Substitutions in a nanobody against ribosomal protein bS6

The target is bS6, a protein of the small ribosomal subunit, here from Desulfobacterales.

Target sequence: MKRYETIVILDPDLSKEAESPFFERVNDLIPQYDGFLVETDDWGTRKLAYDIKKKNRGHYVRFDFCGDGALVQEMERFFRIDDRIMKFMTVLLDAEADLDTIKAELAAEKDQAAAEEAESTEASTETSDSSTDEKSEEE

Starting nanobody: QLQLVESGGGLVQAGGSMRLSCAASRNFLSYIVGWHRQAPGKQRELVAKILLEQTEYADSVKGRFTISRDNTKNTVYLQMNSLKVEDTAVYYCAAKRLTRGRVYWGQGTQVTVSS

Backbone model:
Amino acid sequence: MKRYETIVILDPDLSKEAESPFFERVNDLIPQYDGFLVETDDWGTRKLAYDIKKKNRGHYVRFDFCGDGALVQEMERFFRIDDRIMKFMTVLLDAEADLDTIKAELAAEKDQAAAEEAESTEASTETSDSSTDEKSEEE
Amino acid sequence: QLQLVESGGGLVQAGGSMRLSCAASRNFLSYIVGWHRQAPGKQRELVAKILLEQTEYADSVKGRFTISRDNTKNTVYLQMNSLKVEDTAVYYCAAKRLTRGRVYWGQGTQVTVSS
Repeated sequence: MKRYETIVILDPDLSKEAESPFFERVNDLIPQYDGFLVETDDWGTRKLAYDIKKKNRGHYVRFDFCGDGALVQEMERFFRIDDRIMKFMTVLLDAEADLDTIKAELAAEKDQAAAEEAESTEASTETSDSSTDEKSEEE
Repeated sequence: QLQLVESGGGLVQAGGSMRLSCAASRNFLSYIVGWHRQAPGKQRELVAKILLEQTEYADSVKGRFTISRDNTKNTVYLQMNSLKVEDTAVYYCAAKRLTRGRVYWGQGTQVTVSS
């Protein structure tokens, strides 16, 4: 099973209600093709480096998922015909993905983010890059 | 686990140029990647960051430093021109996802600008 990420740029002027069917369709497609959605990252509206469809901003969303070429082909077919999409790009992250390893990494990443957030809040930040005890923080 | 390795530091004369590299152990296109620096006795500060095609710079380096990336090499660069003695610091590469996740740091590379 392969792991991919797709970054989509949606029309920034859509309401939340107008965007919802796009997300529903992506969330339905992945399991329909026996894929696994690892994560959805909503990056919000951001300025574009160049205009797309006469707009200088876009709503960026990242989908991190596992699946085969049939899944990617169908997702990209949907993206090409959907009026809400200004641009999309798919990148292969791993040609031989192991779901158990990915699920373990995702759980560990969440634990580390919580620990780093707590550490950052707790640290008097002036000299604490020499702190320390990484073993007491999650990895 | 994402591992980051900086290279390209060293000694350079004021007014000179230098390019730093931050190589990642895997594809990190979707990460915010930043260069930070820490001068002796000072706090670590953000110098530049890149997310996809969007870049941001500290006021002190605008027009002199350029951050860029080569996704085929999983590498982010910091091109430093018109270097000043004040640019002397250890430069660190950092990467994080926008919404959540840990911050990954490299070991740092020393940049020394002599007059």

The site lies mostly on the target's β-strands, where I7, W43, Y60, M89 and V91 sit among the charged E5, E39, D41, R46, K47, R62 and K87. It also takes in a loop carrying A49 and Y50, and parts of the acidic C-terminal region.

The structures and binding effects described here all come from computation, with nothing measured. Numbering runs sequentially along each chain and follows no antibody scheme. Each step is compared with the parent, the best design so far.

Step 1, S30→W + R102→T, gives a predicted loss. In the parent, S30 in CDR1 hydrogen-bonds to the target's E5 and R62, while R102 in CDR3 only grazes target Q112 and E139. Tryptophan may be too bulky to replace serine, but the variant cannot be placed reliably, and either substitution could be responsible.

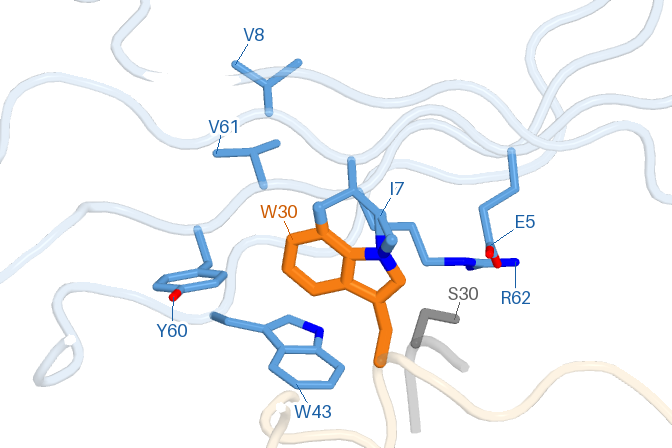
S30→W near target E5, W43 and R62, with the old side chain gray, the new one orange and target residues blue. Only one of the repeated predictions is pictured each time, with dashes for its possible hydrogen bonds; only those that persist from model to model count as bonds in the text.

Predicted affinity is also lower in step 2, Y104→L. This CDR3 tyrosine only brushes the target's E109, and the variant has no dependable pose, so the contacts leave the loss unexplained.

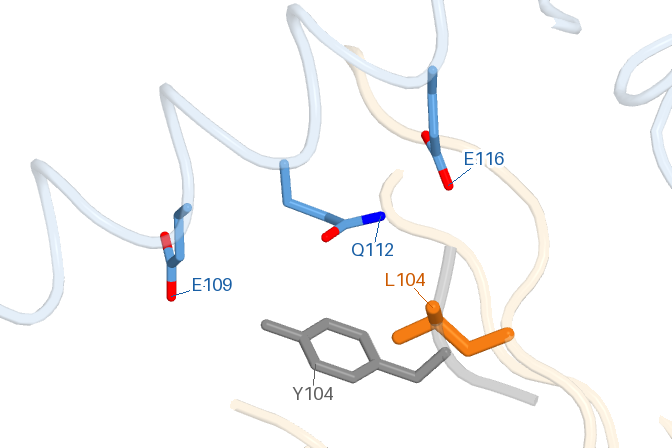
Y104→L with target E109, Q112 and E116.

Step 3, S30→H + Q54→Y, comes out behind in the prediction. It alters both the hydrogen-bonding serine and a CDR2 glutamine that bonds to the backbone of target K47. The variant's placement is uncertain and the effects cannot be separated. The starting design remains the parent.

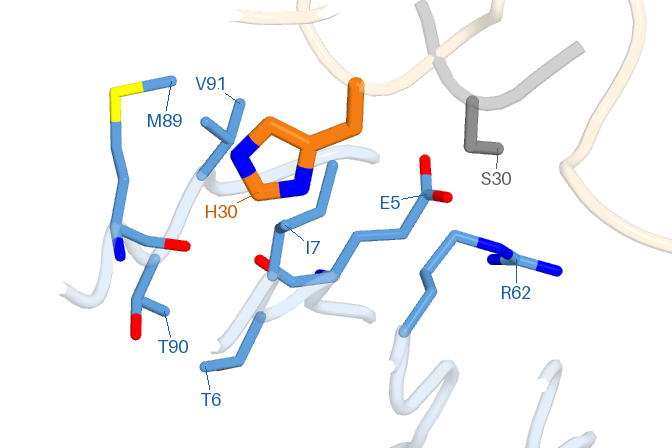
S30→H with target E5, I7, R62 and M89.

Step 4, L98→P, brings a large predicted gain. The CDR3 leucine lies against the target's W43 and R46, and proline keeps only the W43 contact. The nanobody shifts, so that its E53 forms a salt bridge with target K87, its Q54 meets target A49, and its R26 leaves the like-charged target R3. Proline restricts the backbone, which may favor a loop shape that seats the whole binder better. This variant becomes the parent.

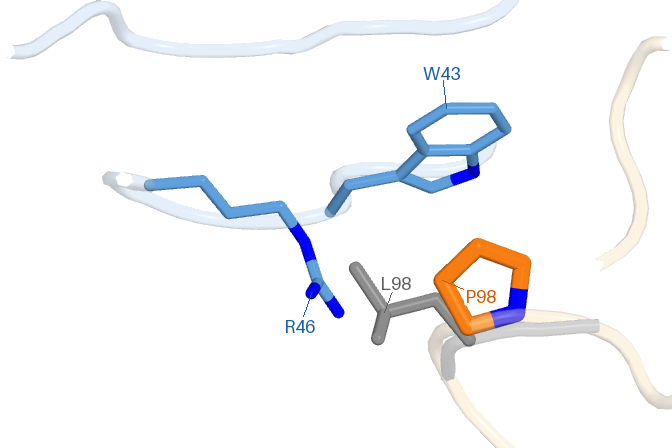
L98→P beside target W43 and R46, with the old binder overlaid on the new pose.

In step 5, Q54→E + R97→Q, predicted affinity is much lower. Binder position 54 trades its contacts with target K47 and A49 for a salt bridge to R46. In CDR3, glutamine hydrogen-bonds to target R62, where arginine had put two positive charges together. Both exchanges look attractive, but the pose moves, and the new bonds apparently fail to repay what is given up.

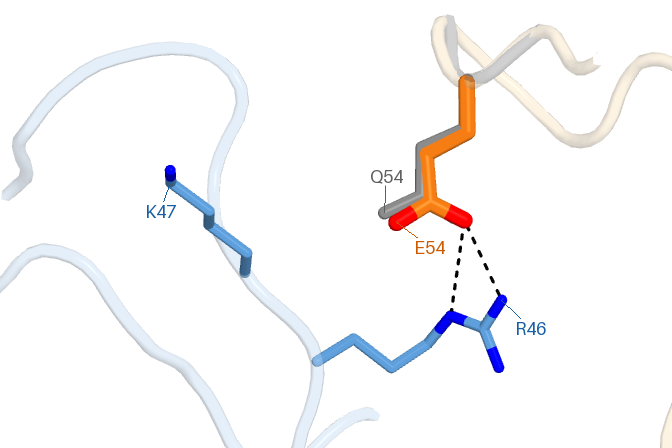
Q54→E beside target R46 and K47, with the old binder overlaid on the new pose.

Step 6, L52→E, is predicted to be very damaging. This CDR2 leucine nestles among the target's I7, W43 and Y60. In a shifted pose, glutamate instead touches target M89 and pairs with K87. A salt bridge is probably poor compensation for uncovering that hydrophobic patch.

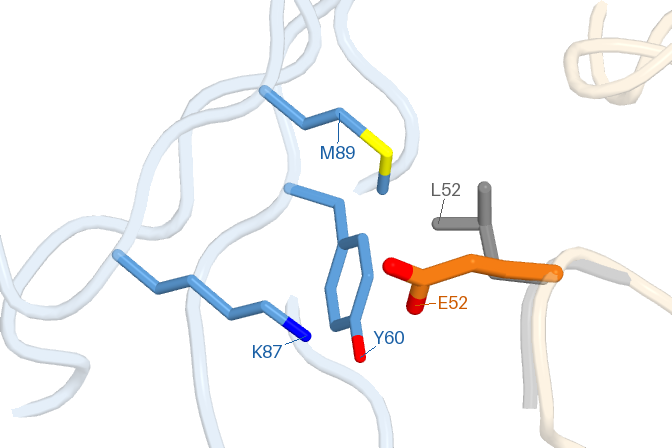
L52→E with target Y60, K87 and M89, the old binder superimposed on the new pose.

A large predicted loss follows R97→I in step 7. Isoleucine removes the positive charge near target R62, yet the variant finds no reliable pose. The arginine may contribute more than that repulsion costs, perhaps by complementing the target's acidic residues.

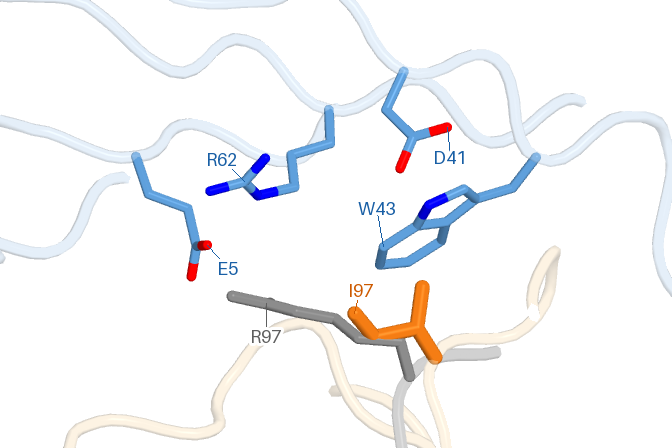
R97→I with target E5, D41, W43 and R62.

Step 8, L51→W + E53→M in CDR2, falls far behind in the prediction. Tryptophan touches target W43 and R46, just as leucine does. Methionine reaches target A49 but gives up glutamate's hydrogen bond to Y50 and salt bridge to K87. As the pose moves, binder L52 also loses target I7. Lost polar bonds, added bulk or both could be to blame.

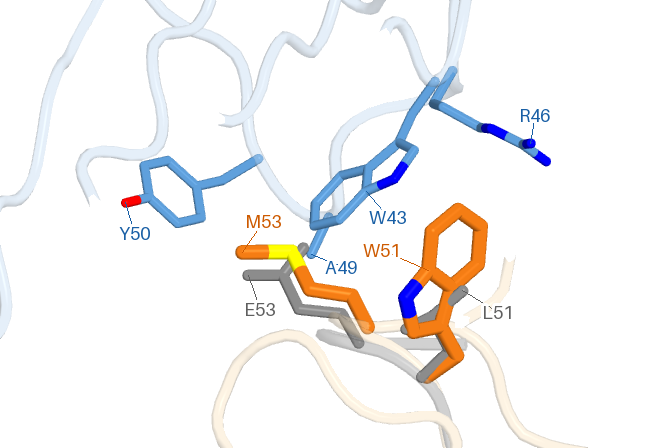
L51→W + E53→M with target W43, R46, A49 and Y50, the old binder superimposed on the new pose.

Step 9 makes S30→W alone, and predicted affinity is sharply lower. Tryptophan spreads across the target's I7, D41, W43, Y60 and R62, but serine's hydrogen bond to E5 disappears. Binder L52 comes away from target W43, and binder Q54 from target A49. The large ring seems to win its contacts by displacing others.

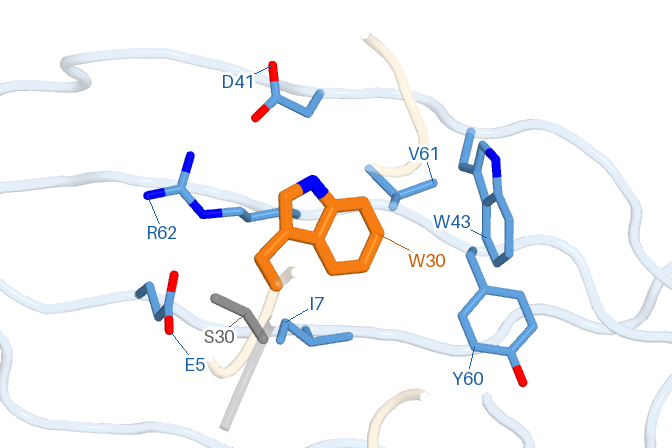
S30→W among target E5, I7, D41, W43, Y60 and R62.

R100→H, in step 10, is predicted to be tolerated, with little change. This CDR3 arginine has no stable partner in the current parent, and histidine only skims target E39, so there seems little to lose or gain. The parent keeps arginine.

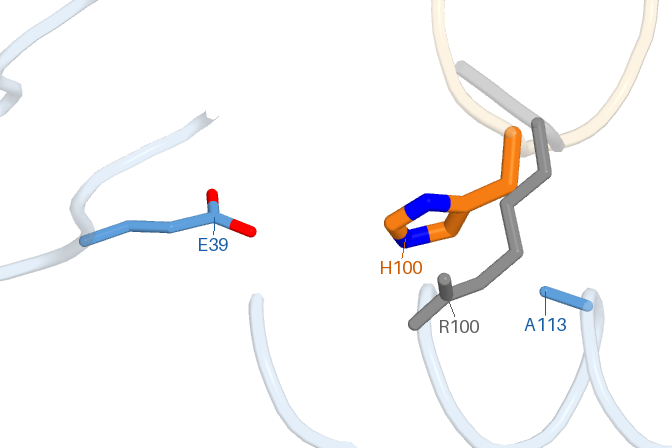
R100→H near target E39 and A113, with the old binder overlaid on the new pose.

Step 11, T99→H, produces a steep predicted loss. The CDR3 threonine rests against target W43. A histidine ring may not fit there, although the variant's pose is too uncertain to confirm this.

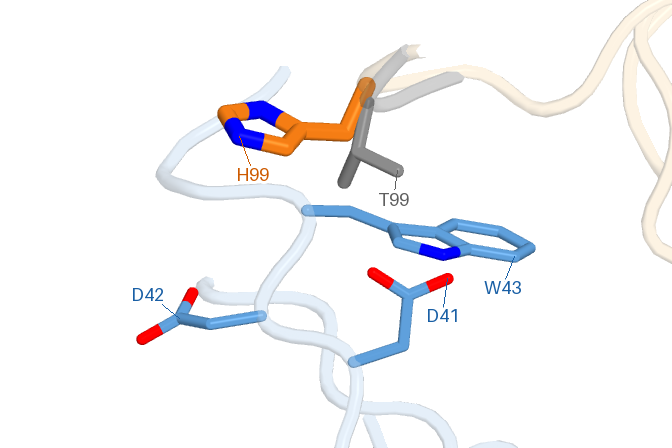
T99→H near target D41, D42 and W43, with the variant overlaid on the parent's pose.

Step 12, L29→F, is predicted to be advantageous. The CDR1 leucine hardly reaches the target's E5, M89 and V91, whereas phenylalanine settles against M89 and V91 as the pose adjusts. The larger ring probably covers this nonpolar strand surface more fully. F29 joins P98 in the parent.

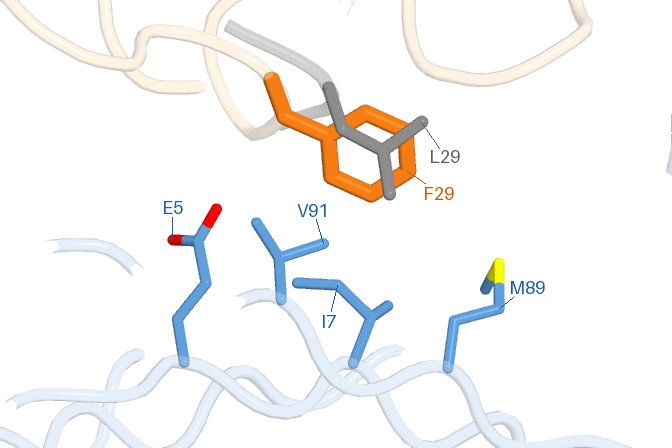
L29→F with target E5, I7, M89 and V91.

With Q54→Y + T99→N in step 13, predicted affinity is higher. Tyrosine gives up hydrogen bonds to target Y60 and the K47 backbone, and lies against K47 and A49. Asparagine keeps threonine's bond to target D41 and its contact with W43, while binder R100 gains a salt bridge to D41 in the shifted pose. Neither substitution can take the credit alone, and both are carried forward.

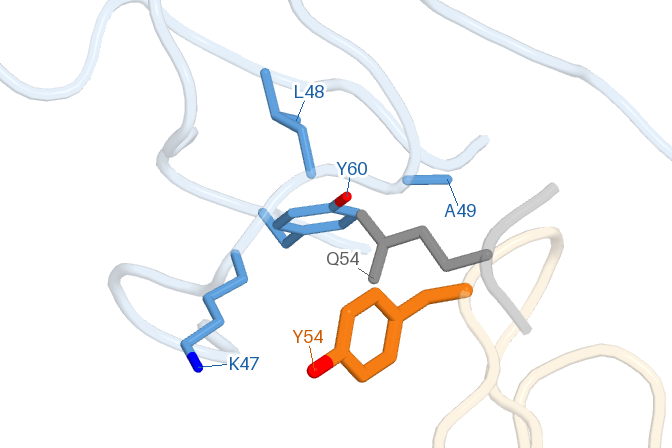
Q54→Y with target K47, L48, A49 and Y60.

Step 14, G101→E, leaves predicted affinity about the same. Although the pose moves, neither residue makes lasting contact with the target from this CDR3 position, and the parent retains glycine.

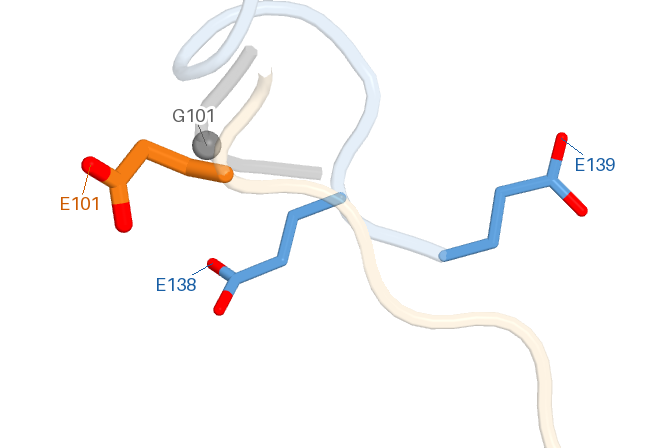
G101→E with target E138 and E139.

Step 15, Y54→F + K96→R, comes out far behind in the prediction. Without its hydroxyl, the ring leaves target K47 and sits against A49, Y50 and Y60. In CDR3, lysine's contact with target E138 is lost, and arginine finds no regular partner. Both substitutions are conservative, but together they move the binder, and either could drive the loss.

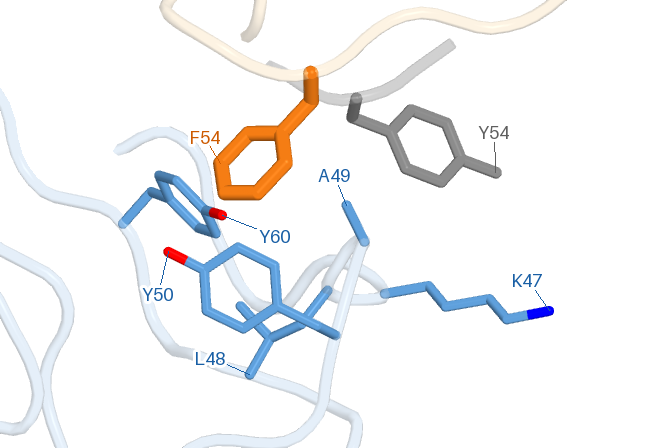
Y54→F with target K47, A49, Y50 and Y60.

Predicted affinity is lower in step 16, Y54→D + N99→T. The short aspartate scarcely reaches target K47 and A49, where tyrosine had rested. Threonine keeps target W43 but not asparagine's bond to D41, and binder R100 loses its D41 salt bridge too. Both patches may contribute, and the parent stands.

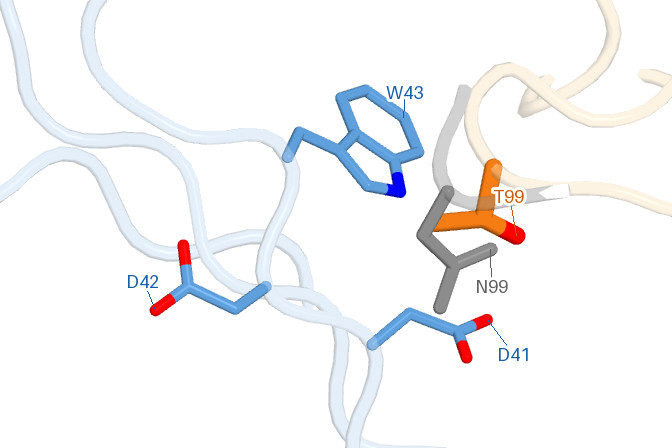
N99→T with target D41, D42 and W43.

The best design overall comes from step 13. It carries L29→F + Q54→Y + L98→P + T99→N, and its predicted affinity is much higher than the starting design's, with moderate confidence in the modelled interface.

Final nanobody: QLQLVESGGGLVQAGGSMRLSCAASRNFFSYIVGWHRQAPGKQRELVAKILLEYTEYADSVKGRFTISRDNTKNTVYLQMNSLKVEDTAVYYCAAKRPNRGRVYWGQGTQVTVSS

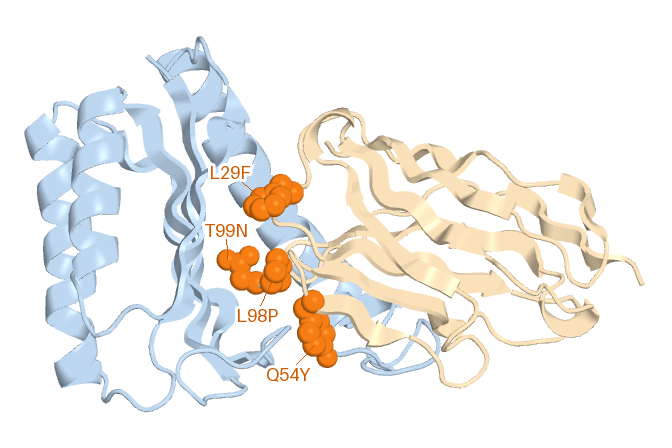
The final complex, with the target pale blue, the binder pale orange and side chains that differ from the start as orange spheres.

The predictions favor a binder that covers the target's strands with nonpolar side chains of fitting size. Binder L51, L52 and P98 gather around target W43, with L52 extending to I7, Y60 and M89, while binder F29 covers target M89 and V91. Tyrosine at binder position 54, lying against target K47 and A49, is favored in combination with N99.

Around that center, the predictions favor matched polar groups. The binder's small S30 bonds to target E5 and R62, and its E53 to target Y50 and K87. Its N99 bonds to target D41, and its R97 and R100 pair with target E39 and D41, though R100 appears replaceable in an earlier parent. The changes they disfavor are large rings at binder positions 30 and 99, a charge at 52 and removal of the arginine at 97. Here, a new salt bridge or broader contact is not expected to help if it pulls the rest of the interface out of place.